# Mutating a minibinder against a NifB/NifX-related protein

How does a small helical protein grip a surface that mixes greasy side chains, exposed backbone and scattered charges? Nonpolar patches need cover, while any polar group buried along with them needs a partner. The surface here belongs to a nitrogenase molybdenum-iron cofactor biosynthesis protein, NifB/NifX-related, from Geobacteraceae.

Target sequence: MEIRVAVASSNGATVNEHFGRAKNFTIYRLVEEIWQHVEERPNLPPCNGHCHSDALLEQTATLLRDCQGVIVNQIGPGAMDTLLYRNILPFALSGSIEDALATVRDSKLFRVRNKIG

Starting binder, 94 residues: SRAREFIRLLAEFLDGDGWSGFTEAMFYFAEDGGAEEVRALRELLEKYRHNPRALRRMLFLFKWMEQVVDEEDLEELREVKREFERALEEAERQ

Predicted complex (target, then binder):
Amino acid sequence: MEIRVAVASSNGATVNEHFGRAKNFTIYRLVEEIWQHVEERPNLPPCNGHCHSDALLEQTATLLRDCQGVIVNQIGPGAMDTLLYRNILPFALSGSIEDALATVRDSKLFRVRNKIG
Amino acid sequence: SRAREFIRLLAEFLDGDGWSGFTEAMFYFAEDGGAEEVRALRELLEKYRHNPRALRRMLFLFKWMEQVVDEEDLEELREVKREFERALEEAERQ
Repeated sequence: MEIRVAVASSNGATVNEHFGRAKNFTIYRLVEEIWQHVEERPNLPPCNGHCHSDALLEQTATLLRDCQGVIVNQIGPGAMDTLLYRNILPFALSGSIEDALATVRDSKLFRVRNKIG
Repeated sequence: SRAREFIRLLAEFLDGDGWSGFTEAMFYFAEDGGAEEVRALRELLEKYRHNPRALRRMLFLFKWMEQVVDEEDLEELREVKREFERALEEAERQ
């Protein structure tokens, strides 16, 4: 199973962006315990100051549909519910992107359970 | 105890504004969750059995918990999941 995680960052170095304001997600995949950069995915933020858009929230969740997790600095309850419904686990973390990715890698949340009969 | 702290963090999440502790609770469960934590989820069931929103939030989490819990605790975790499912059905009839 390939593990993919999206990261929201406005500066490319730290986890500093609220999910609802993210204009870009950087996609990483985990290969043999090493995170590999996959691509950047531009995003139209669901919370842009003048409107709340459930359609834009669903569009962002669809943008990330191949990811098992998303790393953001902050996330609101509606977005959290949408991601969980889509089987995307949100992580509220801070600090460097490298450290945040290591934290997610070292957790058991994405470990593959042995196939049973 | 660690199990009591886990349940407290999840209750904050279930109350709708508890995002701050959610990541911590899930990392804890993945690393150290066992039979005590699985049984303790029933405290959340008792607290939230009449709250369909909270029950739905918990049911979303069971998929990941099933992936990370030790094999010896998986059957009990699935039993607790079914108890939450039944409570949601009951709560929605009202």

All structures and changes in binding described here are computed, and none has been checked by experiment. Each trial mutates the parent, meaning the best design so far, and is compared with it. Mutated positions always belong to the binder.

## Trial 1: F13L

Here is the prediction for F13L: binding is down. In helix 1, F13 rests against target M80. The shorter leucine finds no steady contact, and binder W19 and F22 lose some packing too, suggesting that the ring also supports its neighbors. The parent keeps F13.

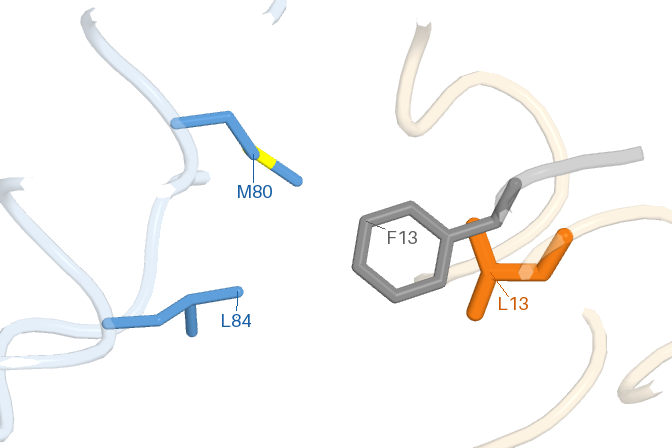
F13L beside target M80 and L84, with the old side chain gray, the new one orange and target residues blue. Here and below, any dashes link polar atoms that lie close in one sampled model; the text follows the consensus of the predictions, so the two can differ.

## Trial 2: W19A

If the binder undergoes W19A, its complex is predicted to form more readily. The helix 2 tryptophan covers target I75, M80, P90, F91 and A92, whereas alanine only grazes I75, M80 and A92. Elsewhere, binder R53 gains a salt bridge to target D81, and binder K63 a hydrogen bond to target N87. Removing the bulky ring may let the binder settle better. W19A is carried forward.

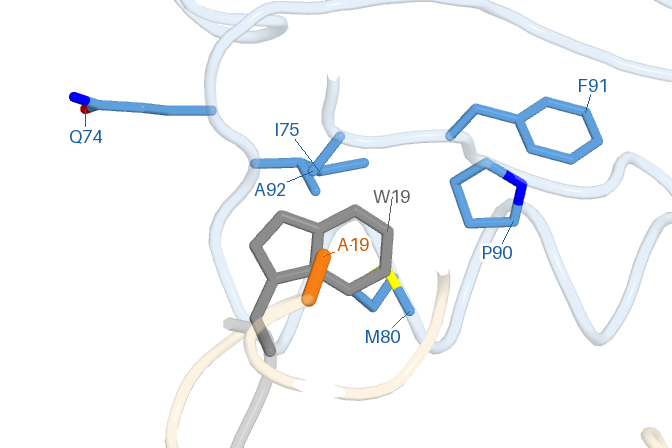
W19A with target I75, M80, P90, F91 and A92.

## Trial 3: F13M+F60I+E66T

Should the binder carry F13M+F60I+E66T, its predicted affinity falls. Methionine loses the contacts of F13 with target M80 and L84. In helix 4, I60 keeps target L84 but gives up Y85, and T66 drops the backbone hydrogen bond to target R113. Any of these losses could matter, and the set is discarded.

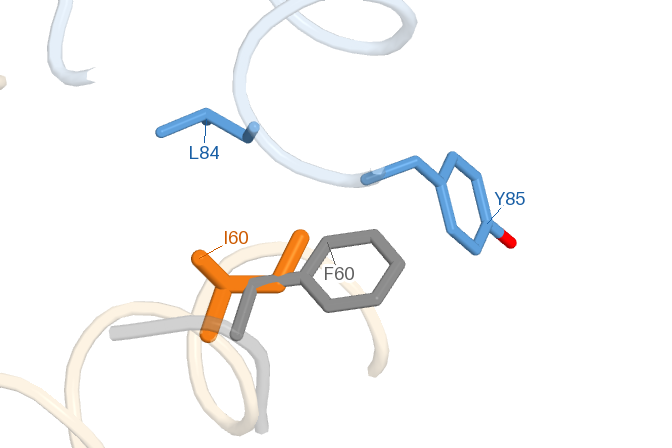
F60I beside target L84 and Y85.

## Trial 4: L61H

For L61H, the computed call is weaker binding. L61, in helix 4, only brushes target L84, and histidine makes no lasting contact. Nearby, binder W64 loses its packing against target N87 and L89, so the polar ring may be unsettling its neighbors. The parent is unchanged.

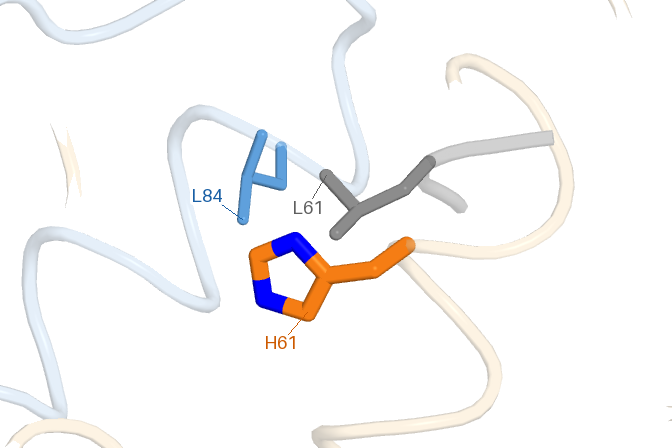
L61H near target L84.

## Trial 5: D17R+A19L+L74M

With D17R+A19L+L74M, the complex is expected to form less readily. Loop position 17 has no steady target contact either way. L19 packs more fully against target I75, M80 and A92, while M74, in helix 5, loses a faint touch on target R113 and I116. The added packing does not bring a net gain, and the set is dropped.

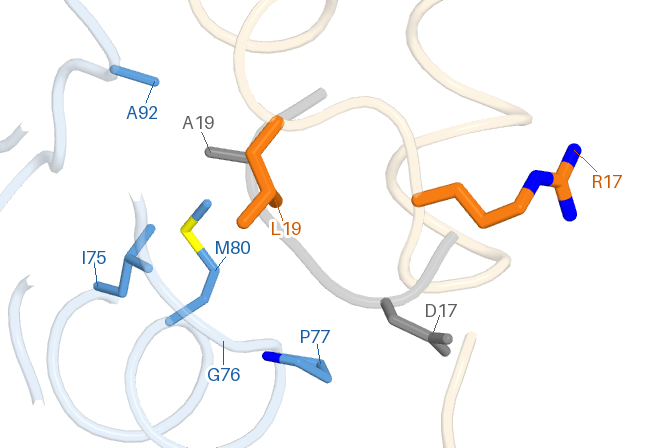
A19L and D17R with target I75, G76, P77, M80 and A92.

## Trial 6: A19S+A30P+V69P

Should the binder carry A19S+A30P+V69P, its modelled affinity falls sharply. No reliable bound arrangement emerges, so new contacts cannot be read. In the parent, A30 lies against target L109 and the backbone of loop residue V69 bonds to target R113. Proline restricts the backbone and lacks an amide hydrogen, making both prolines plausible culprits, though serine cannot be cleared. None is kept.

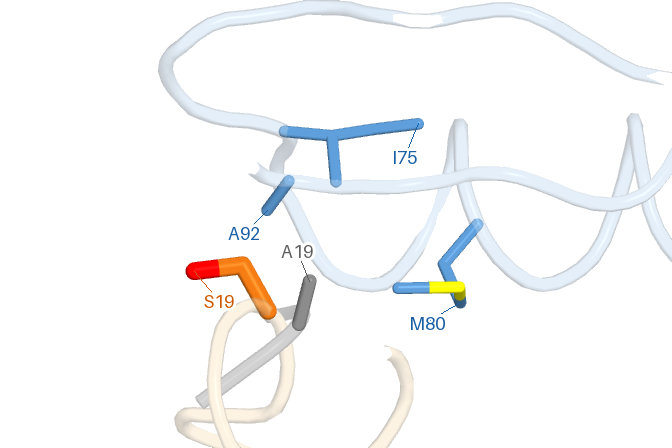
A19S with target I75, M80 and A92.

## Trial 7: F22L

Here is the prediction for F22L: binding is roughly flat. F22, in helix 2, touches target M80, L89 and P90, while leucine retains only M80. The smaller nonpolar side chain apparently suffices, but with no clear gain the parent keeps F22.

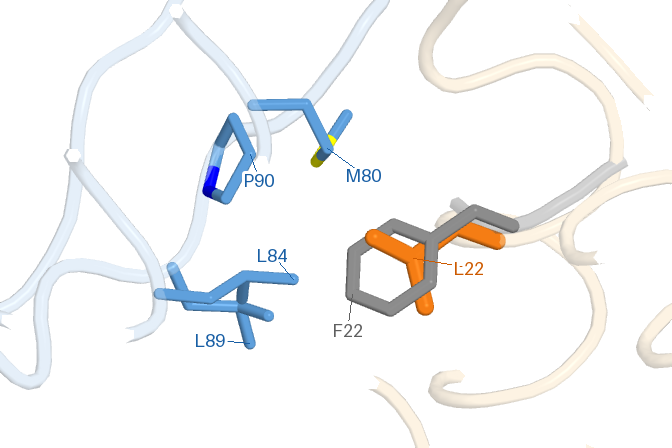
F22L among target M80, L84, L89 and P90.

## Trial 8: F60V

If the binder undergoes F60V, its complex is predicted to form less readily. Both residues reach target L84 and Y85, so the contacts alone do not explain this. Valine offers less surface and favors helices less, either of which could contribute. F60 stays.

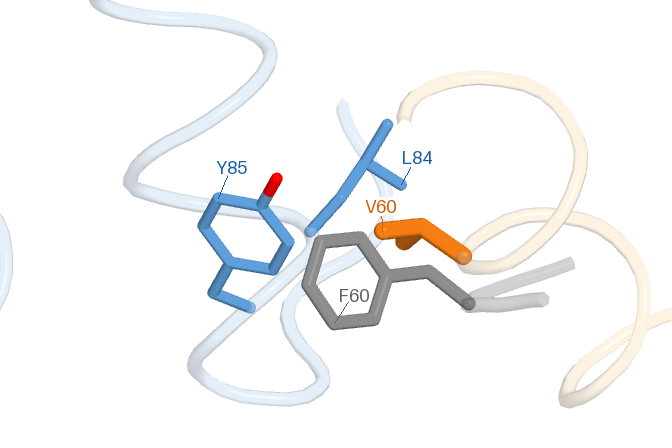
F60V against target L84 and Y85.

## Trial 9: D17R

Should the binder carry D17R alone, its computed affinity rises. Neither side chain holds a steady target contact, so the cause is unclear; reversing the charge might alter longer-range attraction or the loop's shape. The result points to A19L, L74M or both as the burden in trial 5. D17R joins the parent.

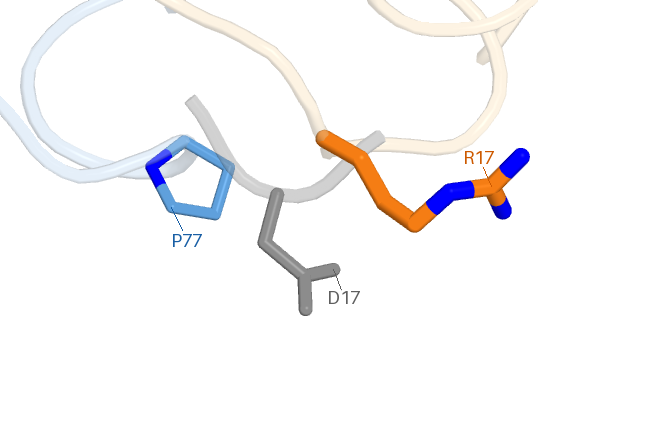
D17R near target P77.

## Trial 10: T23V

For T23V, the computed call is much weaker binding. T23, in helix 2, packs against target F91 and L93 and hydrogen-bonds to the backbone of target A92. Valine keeps only F91. It is nearly the same shape, with a methyl in place of the hydroxyl, so the likely cost is a target backbone group left without its partner. T23 is retained.

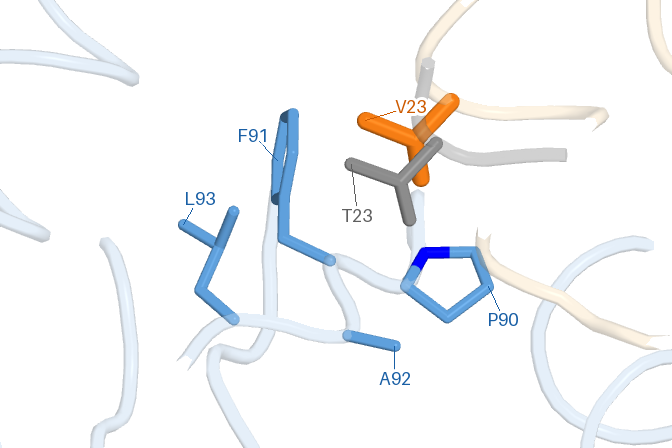
T23V beside target P90, F91, A92 and L93.

## Trial 11: A19G+R57A+E71R

With A19G+R57A+E71R, the complex is expected to form far less readily. Glycine grazes the same residues as alanine but may loosen helix 2. R57A removes helix 4's salt bridge to target D81. E71R removes helix 5's salt bridge to target R113 and swaps in a like charge. The individual costs cannot be separated, and the parent stands.

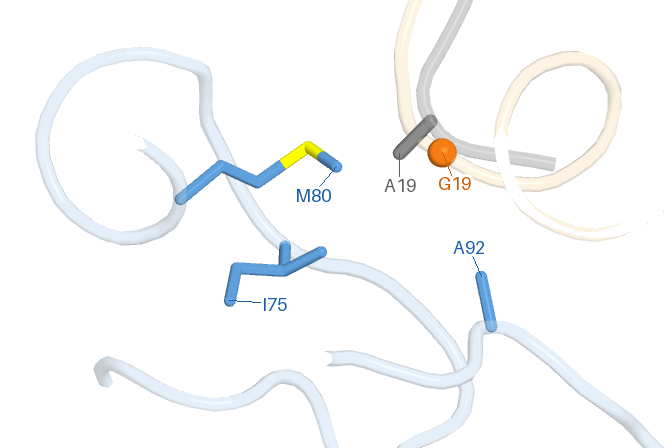
A19G with target I75, M80 and A92.

## Trial 12: K63E

Should the binder carry K63E, its predicted affinity falls. K63, in helix 4, lies against target N87, which glutamate hardly reaches. Binder W64 also loses N87 while gaining contact with target L109. Lysine's length or charge may help seat this helix, and it stays.

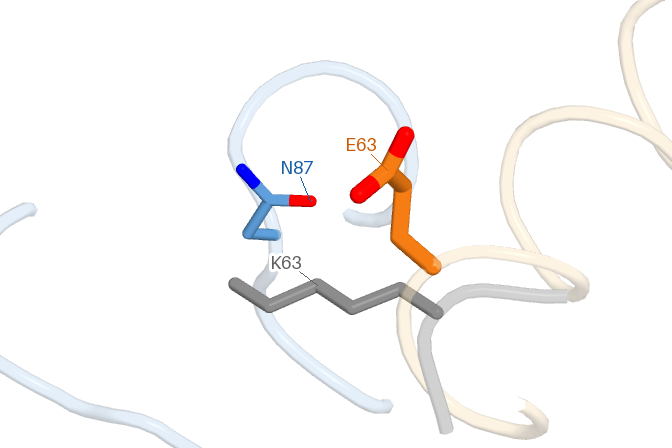
K63E beside target N87.

## Trial 13: V68I

Here is the prediction for V68I: binding is about level. At the end of helix 4, both side chains rest on target L109. The extra carbon seems to fit without adding anything useful, so V68 remains.

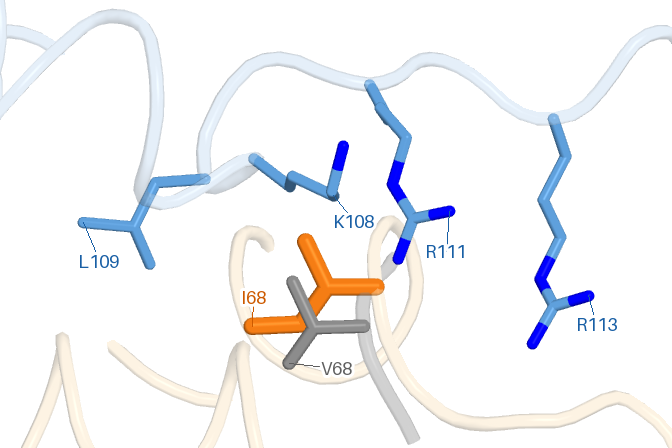
V68I with target K108, L109, R111 and R113.

## Trial 14: A30Y

If the binder undergoes A30Y, its complex is predicted to form far less readily. A30, in helix 2, sits against target K108 and L109. Tyrosine keeps both, adds S107 and hydrogen-bonds to the K108 backbone. However, binder V68 loses target L109 and binder W64 loses target N87, suggesting that the ring wedges helix 4 away. Alanine is kept.

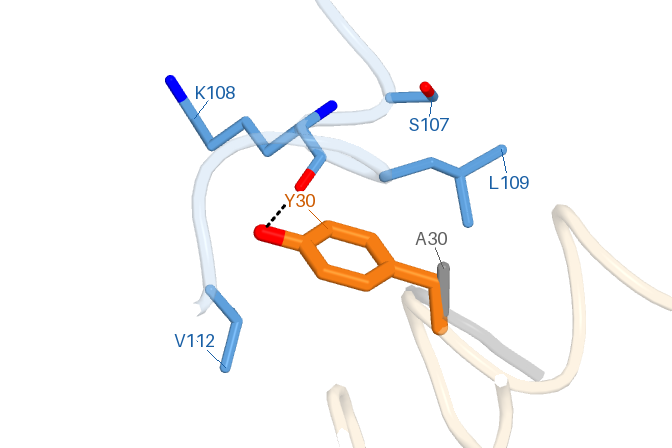
A30Y against target S107, K108, L109 and V112.

## Trial 15: F22W

Should the binder carry F22W, its modelled affinity falls steeply. Tryptophan preserves the contacts with target M80, L89 and P90 and adds a hydrogen bond to the P90 backbone, but binder V69 loses its bond to target R113. Since leucine is tolerated here, excess bulk shifting the binder is a reasonable explanation. The parent is unchanged.

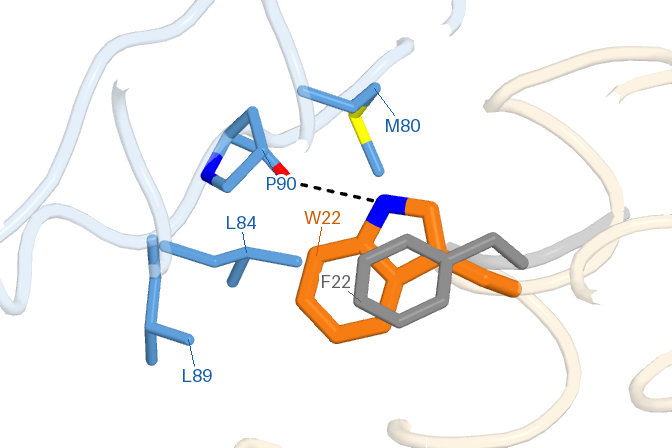
F22W among target M80, L84, L89 and P90.

## Trial 16: Q67A

For Q67A, the computed call is stronger binding. Both residues, in helix 4, only skim target L109, R111 and R113, but binder W64 now packs against target I88. Alanine may stabilize the helix or allow a closer approach by removing a flexible side chain. Q67A is carried forward.

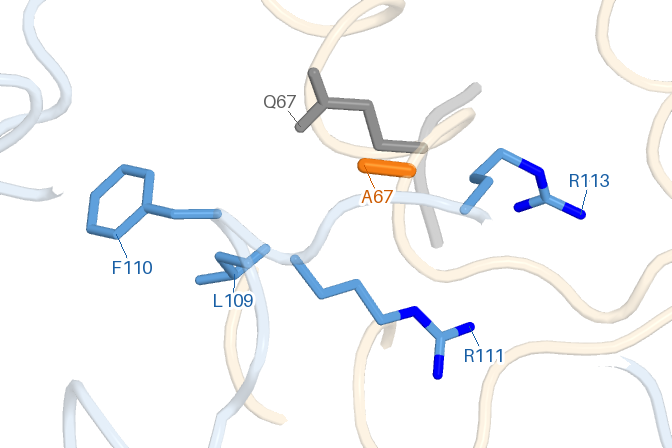
Q67A near target L109, F110, R111 and R113.

## Trial 17: D15R+S20R+W64F

With D15R+S20R+W64F, the complex is expected to form about as readily. Position 15, in helix 1, still has no steady target contact. In helix 2, S20 just grazes target A92, whereas arginine packs against it and hydrogen-bonds to target N73 and S94. F64 keeps target L84, N87 and L89 but loses I88, L109 and F110. Gains and losses may cancel, and the set is not adopted.

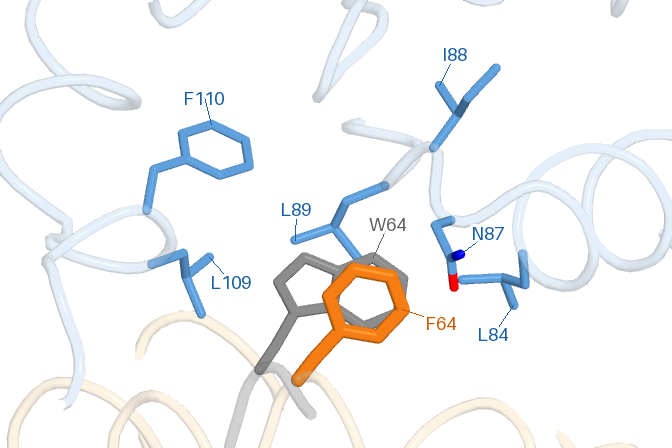
W64F with target L84, N87, I88, L89, L109 and F110.

## Trial 18: S20R+F27L+L61V

Should the binder carry S20R+F27L+L61V, its predicted affinity rises. R20 again bonds to target N73 and S94, this time with W64 intact. In helix 2, L27 keeps target T103 but gives up F91, L93, S107 and L109, while binder A30 picks up S107. V61 loses contact with target L84. The arginine's bonds are an appealing explanation, but no trial isolates them. All three mutations enter the parent.

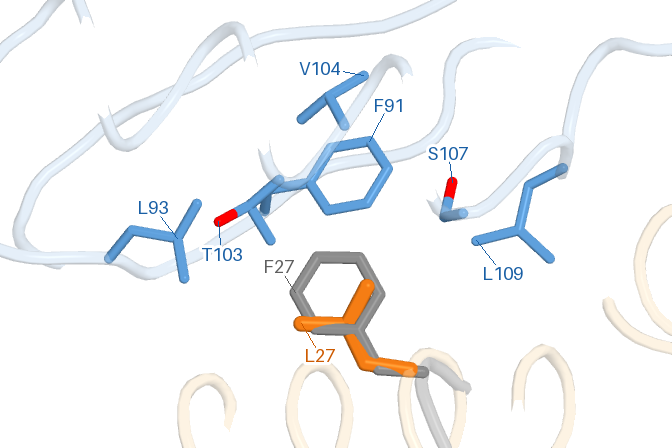
F27L with target F91, L93, T103, S107 and L109.

## Trial 19: F60Y+E66K+V69E

Here is the prediction for F60Y+E66K+V69E: binding is down. Y60 still covers target L84 and Y85, but positions 66 and 69 both lose their backbone bonds to target R113. K66 touches target N114 instead, and neighboring binder residues gain contacts along the target's tail. This rearrangement may be a poor trade, though the tyrosine could also contribute. The set is discarded.

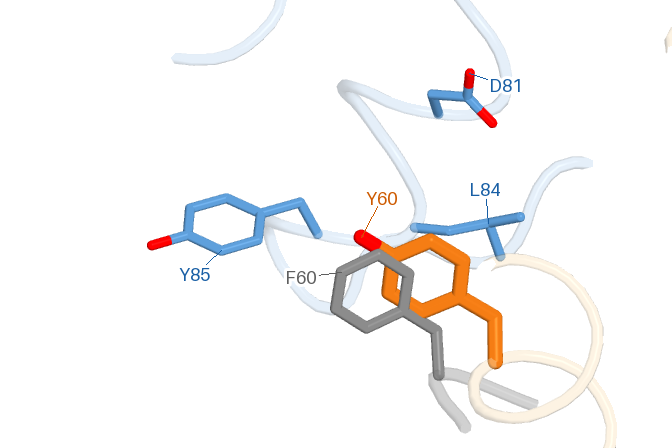
F60Y beside target D81, L84 and Y85.

## What this target wants from a binder

The best design comes from trial 18 and carries D17R+W19A+S20R+F27L+L61V+Q67A. Its modelled interface is confident, and it is predicted to bind far better than the starting binder.

Final sequence: SRAREFIRLLAEFLDGRGARGFTEAMLYFAEDGGAEEVRALRELLEKYRHNPRALRRMLFVFKWMEAVVDEEDLEELREVKREFERALEEAERQ

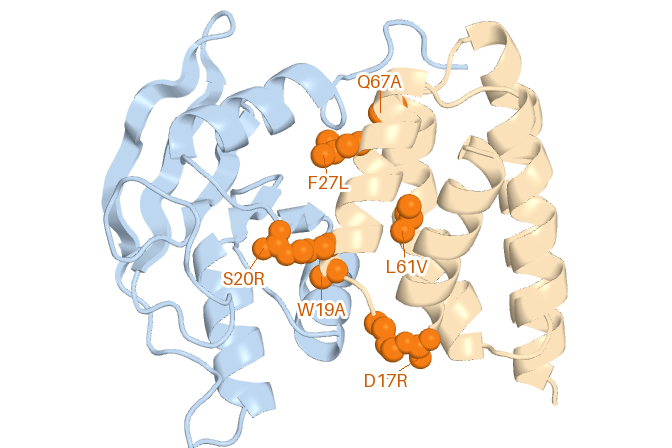
The final complex, with the target pale blue, the binder pale orange and side chains that differ from the start as orange spheres.

The predictions favor nonpolar cover from binder helices 1, 2 and 4. Phenylalanine is preferred at 13, over target M80 and L84, and at 60, over target L84 and Y85. W64 spans the target surface from L84 to F110. Position 22 accepts phenylalanine or leucine, and position 68 valine or isoleucine.

Among polar contacts, the clearest preference is for the T23 hydroxyl facing the backbone of target A92. K63 is favored beside target N87, as is R17 for reasons the contacts leave open. The best design also pairs R20 with target N73 and S94, R57 with target D81, and E71 and the backbones of 66 and 69 with target R113, although these positions are only mutated in combinations.

Alanine is favored at 19, 30 and 67. The predictions argue against tryptophan at 19 or 22, tyrosine at 30, histidine at 61 and, less certainly, prolines at the interface. On this surface, a side chain that adds contacts of its own can still lower predicted affinity, so check what happens to the rest of the interface.